# Shaping a nanobody against a GIN domain protein

The site on this target, an auto-transporter adhesin head GIN domain-containing protein from Bacteroidota, poses a mixed chemical problem. Leucine and methionine side chains offer a greasy surface, a neighbouring strand exposes backbone hydrogen-bonding groups, and acidic residues lie around both. A binder has to cover the nonpolar patch without stranding the polar groups beside it.

Target sequence: MANVDHPNKQGVFEVVSSFAIKRRGEFYFLGQIKEGKLEVDWYLNITLNSSLALTIKVDTIEDIEITGEKSSYKLIISKEDPEMLDLLLGMSIENEYVDVTINGED

Starting nanobody: QVQLVEYGGGSVQAGGYLRLSCVASGSTRSVLFMGWYRQAPGKERELVASITILGSTKYADSVKGRFTISRDNAKNTVYLQMNSLKPEDTAVYYCAAKKYSRGRRVYWGQGTQVTVSS

This is the structural model for those sequences.
């Protein structure tokens, strides 16, 4: 029996920059969809090195329009506890490509 | 999915030291936070120290300068060196791990008793 454990990838999102609003309990990823699509209640899968990965649930998506720009930007919002907000801020995630999946990894 | 086993508890006189360890096993990828909590009788469980996968630490004010948390990511193990122990450090110490996969989960060990006599 072949056991195929590949994530069901639906897209690729480029994180241009990221930040938190701690009193709202929210972390923000600003970026663009580079492949496929991204929907609320789906997941961003961020791999920092071969041994470390984390999964972020997409709670809210806002469209960001910049006058004169042809490209559309998305603001991805995730609800996170204070400890995770501090960790994500410490990672300084920017200029990173992340996979989008319907089901997060276990 | 994640099992935590604490080691190193026991009884010691005030001014003494103990070293706790906690080994995580199972599906430990995405365990980004590990730490120690304690609960004395009649009190709420409180954070003692935590450490992230990146090595960033936090300490309760009552233990700063006396306790040191460290982590061996290859062994999925967190340590708590407890120096200059006081009777008020007496409590059950629980290892905790936070997994940041699809379901945000906090896992707890069974706890280990630390008793500091004067």
């Amino acid at each position: 029996m072949a056991n195929v454990d590949h994530p069901n990838k639906q897209g690729v999102f480029e994180v241009v920059s990221s930040f938190a609003i701690k009193r709202r309990g929210e972390f923000y990823f600003l970026g663009q969809i580079k492949e496929g699509k991204l929907e609320v209640d789906w997941y961003l899968n961020i791999t920092l090195n071969s041994s470390l990965a984390l999964t972020i649930k997409v709670d809210t998506i806002e469209d960001i329009e910049i006058t004169g720009e042809k490209s559309s930007y998305k603001l991805i919002i995730s609800k996170e506890d204070p400890e995770m907000l501090d960790l994500l801020l410490g990672m300084s995630i920017e200029n990173e490509y992340v996979d989008v999946t319907i089901n997060g990894e276990d | 999915q994640v099992q935590l086993v604490e080691y190193g508890g026991g009884s010691v006189q005030a001014g003494g030291y103990l070293r706790l360890s906690c080994v995580a096993s199972g599906s430990t990828r995405s365990v980004l936070f590990m730490g120690w909590y304690r609960q004395a009788p009649g009190k709420e469980r409180e954070l003692v120290a935590s450490i992230t996968i990146l090595g960033s630490t936090k300490y309760a004010d009552s233990v700063k300068g006396r306790f040191t948390i460290s982590r061996d990511n290859a062994k999925n193990t967190v340590y708590l060196q407890m120096n200059s122990l006081k009777p008020e450090d007496t409590a059950v110490y629980y290892c905790a791990a936070k997994k940041y996969s699809r379901g945000r989960r906090v896992y707890w060990g069974q706890g280990t008793q630390v008793t500091v006599s004067s």

Residues are numbered sequentially along each chain, not by an antibody scheme. All structures and binding changes here came from a model's assessment of each variant's interface, and none was measured.

In the starting model, the nanobody's CDR1 and CDR2 loops covered a helical patch around target Met84 and Leu87. CDR3 met the strand at target Thr55 and reached the acidic C-terminal tail. Each step applied one or more replacements to the nanobody's parent sequence, meaning the best design up to that point.

## The target's tail and the edge of its helical patch

Step 1, Ser101→Thr in CDR3, was predicted to be neutral. Serine had rested against target Asp106, and threonine, with its extra methyl group, also reached Glu105. Binder Gly103 gained a backbone hydrogen bond to target Asp106, while binder Phe33 lost touch with target Leu87. The parent sequence stayed as it was.

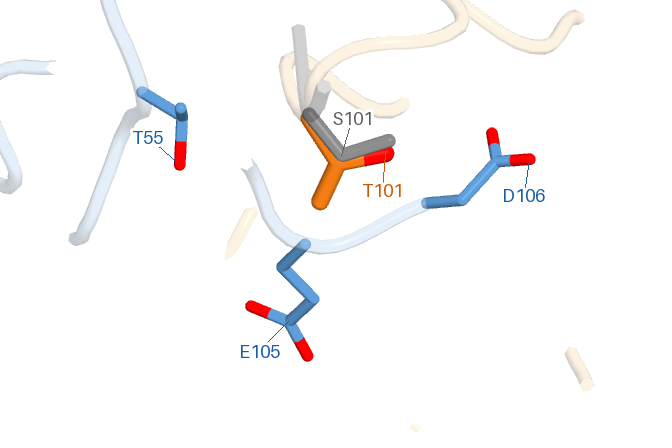
Ser101→Thr near target Thr55, Glu105 and Asp106, with the old side chain gray, the new one orange and target residues blue. Here and below, any dashes link polar atoms that lie close in one sampled model; only those that persist from model to model count as bonds in the text.

Step 2 combined Thr52→Ser + Ser101→Thr, and predicted binding was improved. In CDR2, Thr52 had leaned on target Leu87, which the smaller serine only grazed. Thr101 again touched the tail, and binder Arg29 gained a hydrogen bond to target Thr47 and contact with Ser51. Since Thr101 alone had been neutral, the benefit probably required Ser52, either by itself or through the pairing. Both replacements were carried forward.

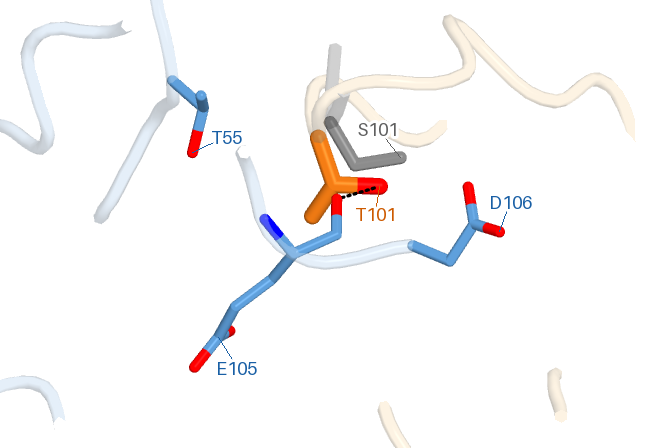
Ser101→Thr, from the paired replacement, beside target Thr55, Glu105 and Asp106.

In step 3, Arg102→Gly left predicted binding unchanged. The CDR3 arginine had lain against target Tyr43 and Gly104, its backbone bonded to that of Glu105. Glycine made backbone hydrogen bonds to target Thr55 and Gly104 instead, and binder Arg105 formed a salt bridge with target Glu105. The exchange apparently came out even, and the parent sequence kept its arginine.

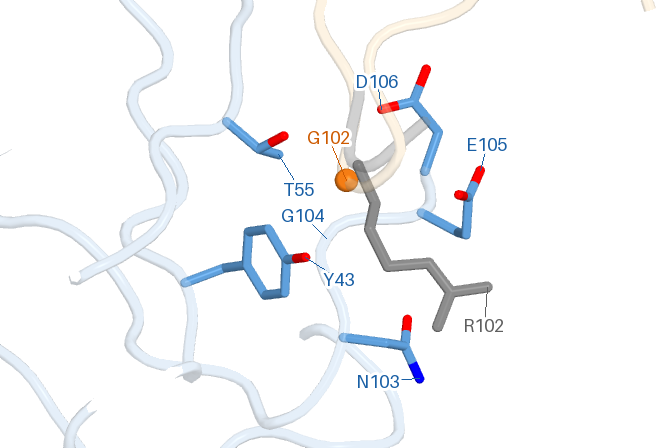
Arg102→Gly among target Tyr43, Thr55 and the tail from Asn103 to Asp106.

## The central strand and its adjoining loop

Step 4, Ser30→Gly in CDR1, was predicted to be beneficial. Serine had hydrogen-bonded to the backbone of target Ala53, whereas glycine paired its own backbone with that of Ser51. Binder Ile53 also settled against target Ser51, although binder Arg29 let go of Ser50 and Ser51. Having no side chain may have let CDR1 approach this target loop more closely. Gly30 joined the parent sequence.

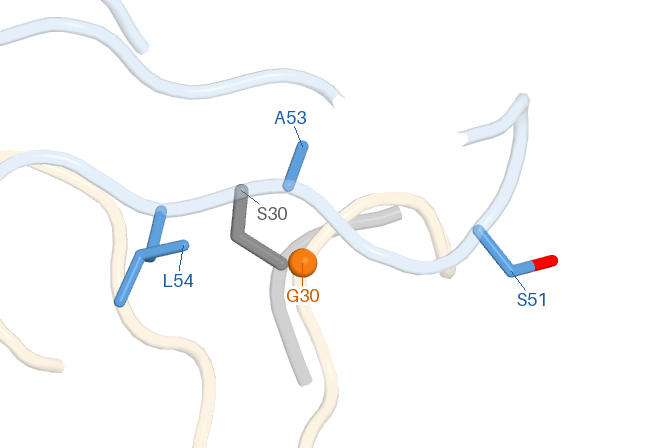
Ser30→Gly next to target Ser51, Ala53 and Leu54.

Step 5 introduced Arg104→Ser in CDR3 and gave a much poorer predicted binder. Arginine had linked two parts of the target, with a hydrogen bond to the Thr55 backbone and a salt bridge to Glu80. Short, uncharged serine made no lasting contact, and binder Gly30 lost its bond to target Ser51. Arginine's reach and charge seemed to help position the whole nanobody, and it was retained.

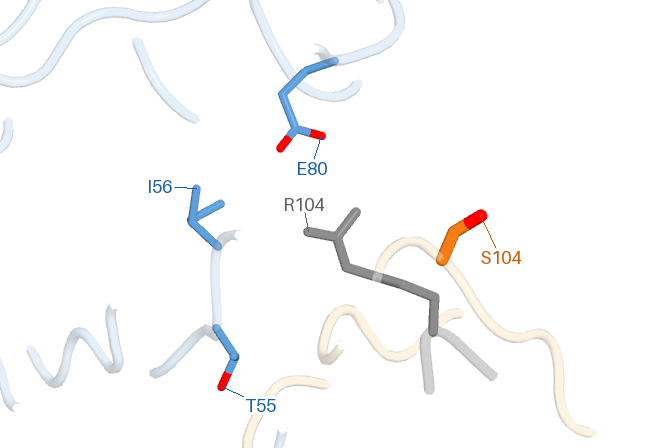
Arg104→Ser facing target Thr55, Ile56 and Glu80.

Arg29→Phe, in step 6, was predicted to be deleterious. The CDR1 arginine had hydrogen-bonded to target Thr47 and rested on Ala53. Phenylalanine lay against Ser50 and Ala53 but could offer no side-chain hydrogen bond. Binder Gly30 lost its bond to target Ser51, and binder Ile53 and Thr101 lost contacts too. A rigid ring may have fitted poorly at this polar edge, and it was not adopted.

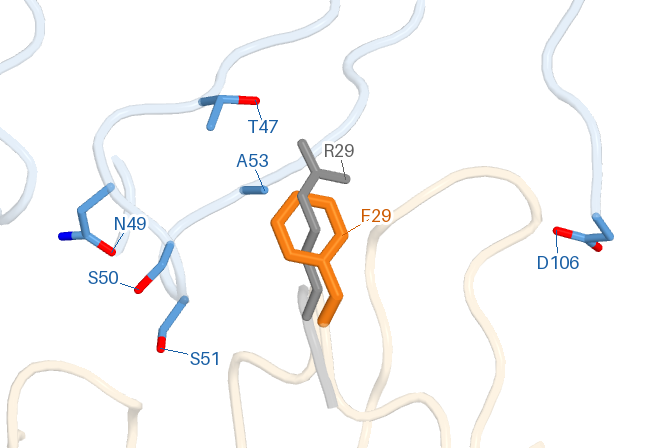
Arg29→Phe near target Thr47, Asn49, Ser50, Ser51, Ala53 and Asp106.

At the same position, Arg29→Asn in step 7 was predicted to be tolerated. Asparagine gave up the bond to target Thr47 and merely brushed Ser50, Ser51 and Ala53, while binder Tyr100 and Gly103 gained backbone hydrogen bonds to the target. The Thr47 bond thus looked dispensable, suggesting that phenylalanine's cost came from the ring itself. With no gain, Arg29 remained.

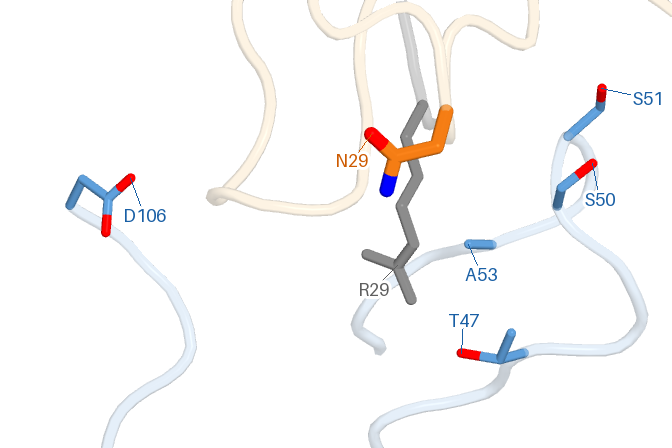
Arg29→Asn near target Thr47, Ser50, Ser51, Ala53 and Asp106.

## The helical face and the nearby tail

Step 8 reversed a CDR3 charge with Lys98→Asp, and predicted binding was essentially unchanged. Lysine's salt bridge to target Glu83 disappeared, and aspartate found no stable partner. However, binder Lys58 took over the bridge, which may have compensated. Binder Arg104 also lost its hydrogen bond to target Thr55, hinting that its Glu80 salt bridge had mattered more in step 5. The parent sequence kept Lys98.

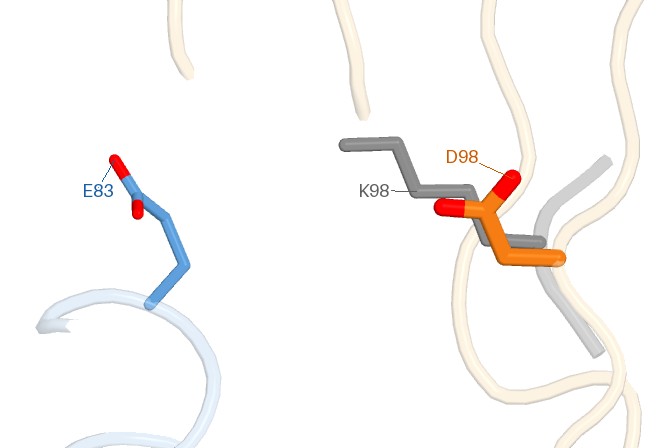
Lys98→Asp opposite target Glu83.

Step 9, Val31→Tyr + Phe33→Trp in CDR1, was predicted to be severely damaging. Val31 had only skimmed target Ser51, while Phe33 had sat against Glu83 and Leu87. The model could not place the variant reliably, so no new contacts could be read. Two larger side chains may have crowded the interface, but this step could not separate their effects. Neither was kept.

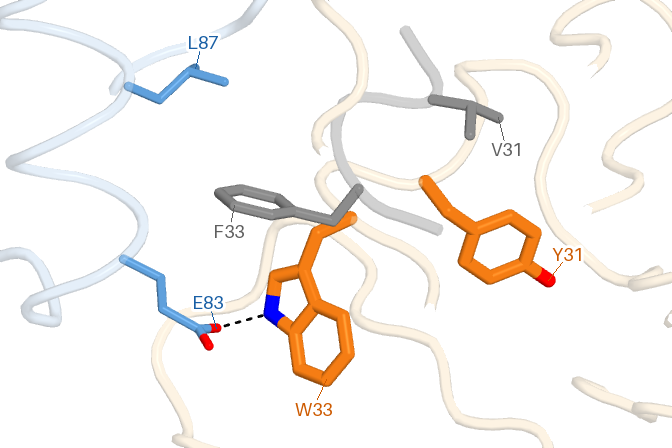
Val31→Tyr + Phe33→Trp, with target Glu83 and Leu87.

Step 10 applied Arg102→Gly to the parent sequence that now carried Gly30, and the variant was expected to be a stronger binder. Here arginine had touched target Tyr43 and Asn103 and hydrogen-bonded to the Asn103 backbone. Glycine paired backbone to backbone with target Gly104, and binder Tyr100 gained a backbone hydrogen bond to target Thr55. Gly102 was carried forward. The contrast with step 3 suggested that a replacement's value can depend on a residue in another loop.

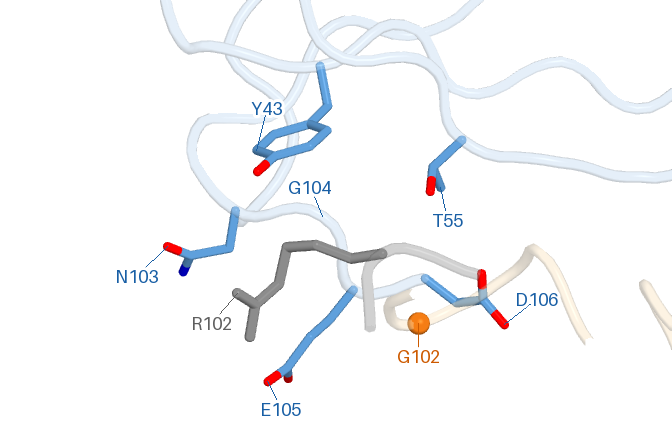
Arg102→Gly in the Gly30 background, with target Tyr43, Thr55 and Asn103 to Asp106.

In step 11, Phe33→Trp alone reduced predicted binding. Tryptophan still touched target Glu83 but lacked phenylalanine's nonpolar contact with Leu87, and the salt bridge to Glu83 passed from binder Lys98 to Lys58. The larger ring apparently fitted the helix less well and was discarded. The loss was milder than in step 9, which implicated Tyr31 there, although the parent sequences differed.

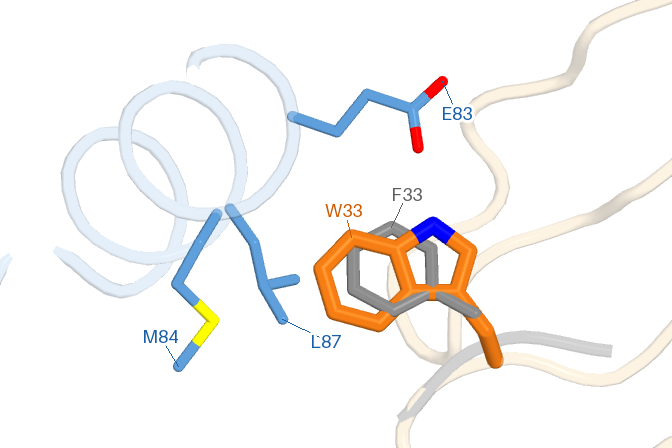
Phe33→Trp against target Glu83, Met84 and Leu87.

Step 12, Phe33→Tyr, produced a poorer predicted binder. Tyrosine preserved the contacts with target Glu83 and Leu87 and added a hydrogen bond to the Glu83 backbone, so the contacts did not explain the result. One possibility is that shedding water from the hydroxyl cost more than the new bond returned. Phe33 stayed.

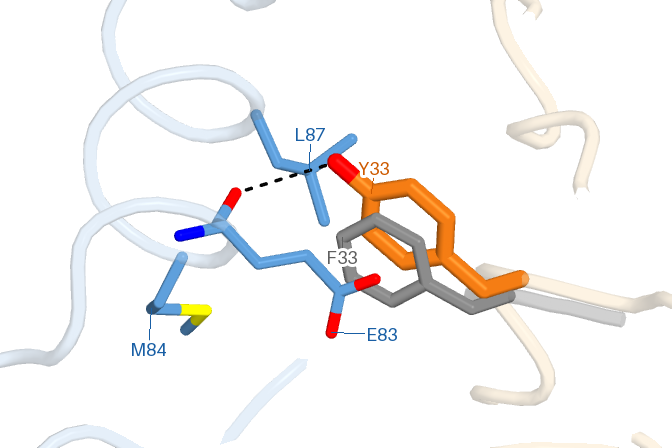
Phe33→Tyr against target Glu83, Met84 and Leu87.

With Phe33→Tyr + Gly102→His in step 13, predicted binding was greatly reduced. Tyr33 hydrogen-bonded to the backbone of target Glu83 but no longer nestled against the helix. His102 touched target Tyr43, Gly104 and Glu105 and hydrogen-bonded to Tyr43 and the Gly104 backbone, displacing glycine's backbone-to-backbone link. Tyrosine alone had cost less, so histidine probably added to the loss despite its new contacts. The pair was dropped.

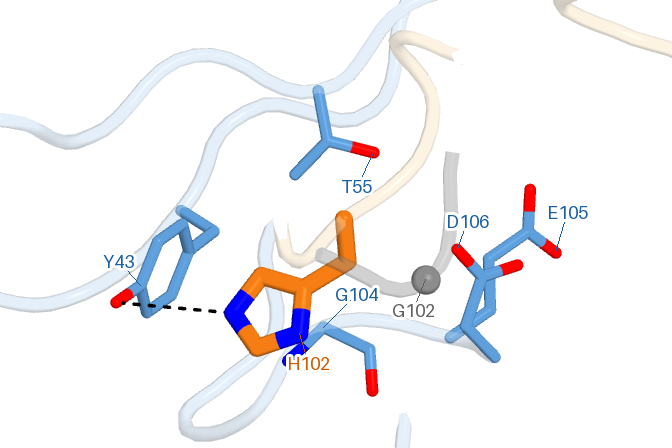
Gly102→His among target Tyr43, Thr55, Gly104, Glu105 and Asp106.

Step 14 made the single replacement Gly102→Ser, which was expected to give a far weaker binder. Serine touched target Gly104 but lost the backbone hydrogen bond to it. Glycine can adopt backbone angles that other residues resist, which may have suited this part of CDR3. Size alone was no explanation, since the much larger arginine had been accommodated earlier. Gly102 was retained.

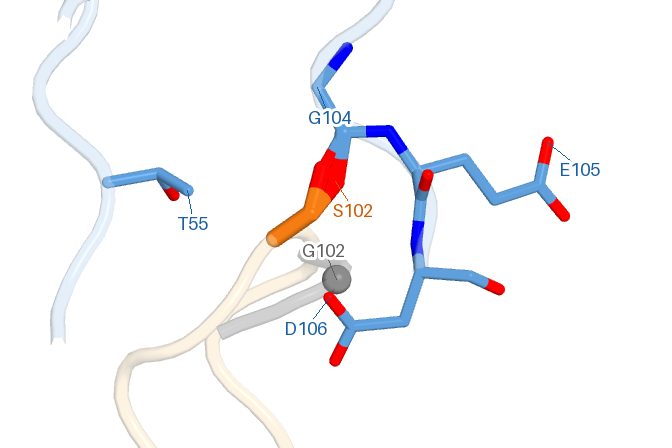
Gly102→Ser beside target Thr55, Gly104, Glu105 and Asp106.

## The surface around target Ser51 and Leu52

Step 15, Ser52→Leu + Ile53→Leu in CDR2, was predicted to be strongly deleterious. Binder Ser52 had lightly touched target Leu87, and binder Ile53 had covered target Ser51 and Leu52. No trustworthy binding arrangement emerged for the variant. Added bulk at 52 or altered branching at 53 could have been responsible, and the parent sequence was left alone.

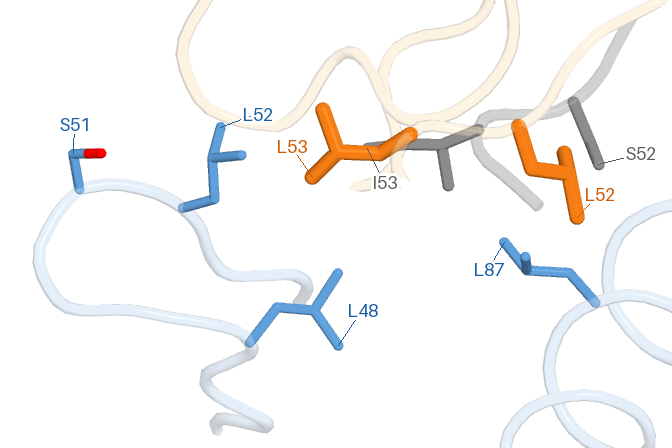
Ser52→Leu + Ile53→Leu, with target Leu48, Ser51, Leu52 and Leu87.

Gly30→Asn + Tyr100→Gly, in step 16, yielded a much poorer predicted binder. Asn30 traded the backbone link with target Ser51 for contact with Ala53 and a hydrogen bond to its backbone. In CDR3, Gly100 kept the backbone bonds to target Thr55 but lacked the ring that had covered target Leu54 and Met84. Binder Leu32 and Phe33 picked up contact with Met84, while binder Arg29 and Ile53 lost contacts. Either replacement could have caused the drop, and neither was adopted.

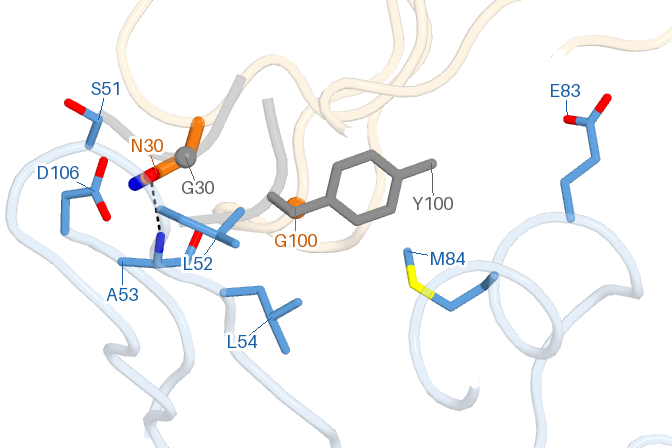
Gly30→Asn + Tyr100→Gly, with target Ser51 to Leu54, Glu83, Met84 and Asp106.

Step 17, Gly30→Ile, was predicted to be highly damaging. Isoleucine pressed against target Ser51 in place of the backbone hydrogen bond, and the nanobody moved on the target. Binder Leu32, Phe33 and Ile53 gained contacts with the helical patch, but links to target Thr47, Ser51 and Leu52 were lost. A bulky, branched side chain probably held CDR1 away from the target loop. Gly30 remained.

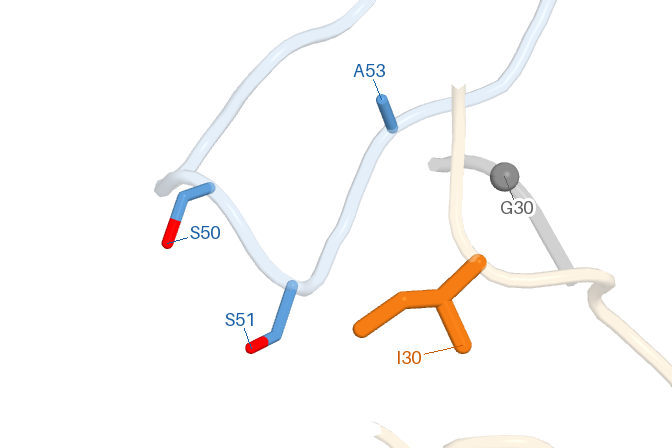
Gly30→Ile near target Ser50, Ser51 and Ala53.

In step 18, Ile53→Thr reduced predicted binding. Isoleucine had fitted against target Ser51 and Leu52, whereas the smaller, more polar threonine made only glancing contact with them and with Leu87. Binder Leu54 reached target Leu52 and binder Gly102 bonded to target Asp106, but Gly30 lost its link to Ser51. This spot seemed to need isoleucine's nonpolar bulk, and threonine was not kept.

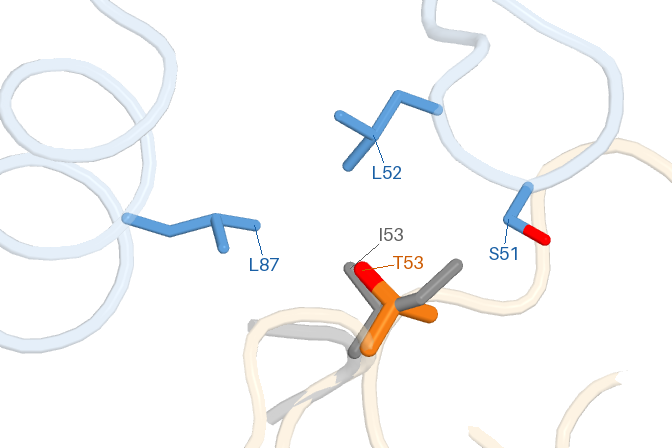
Ile53→Thr beside target Ser51, Leu52 and Leu87.

## What the target asks of a binder

The best design overall arose in step 10 and carried Ser30→Gly + Thr52→Ser + Ser101→Thr + Arg102→Gly. It was a far better predicted binder than the starting nanobody, and its interface was modelled with confidence.

Final nanobody: QVQLVEYGGGSVQAGGYLRLSCVASGSTRGVLFMGWYRQAPGKERELVASISILGSTKYADSVKGRFTISRDNAKNTVYLQMNSLKPEDTAVYYCAAKKYTGGRRVYWGQGTQVTVSS

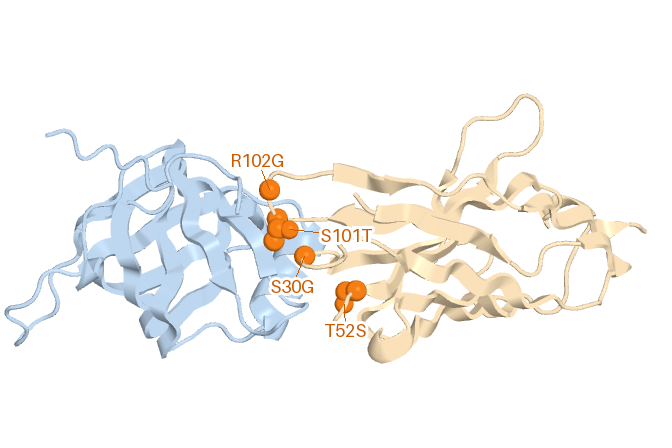
The final complex, with the target pale blue, the nanobody pale orange and side chains that differ from the start as orange spheres.

The predictions favored a nonpolar core with well-matched shapes. Binder Leu32, Phe33, Ile53, Leu54 and Tyr100 together covered target Leu52, Leu54, Met84, Leu87 and Met91. Phenylalanine was preferred to tyrosine or tryptophan at 33, and isoleucine to threonine at 53. Leu32 and Leu54 were never varied, and Tyr100 only in a pair, so their importance was inferred mainly from contacts.

Around that core, the predictions favored backbone hydrogen bonds: binder Gly30 to target Ser51, Tyr100 to target Thr55, and Gly102 and Gly103 to target Gly104. Glycine was the best residue tried at both 30 and 102, and a small serine at 52, alongside Thr101, suited the edge of the helix. Charge mattered selectively. The long, positive Arg104 facing target Glu80 was strongly preferred to serine, whereas Lys98 could be replaced and position 29 accepted polar arginine or asparagine.

The modelled results argued against phenylalanine at 29, a bulky side chain at 30, serine or probably histidine at 102, and the paired enlargement of 31 and 33 or paired leucines at 52 and 53. Extra contacts alone did not ensure better predicted binding, especially when they came at the expense of the backbone links to the target's loop and tail.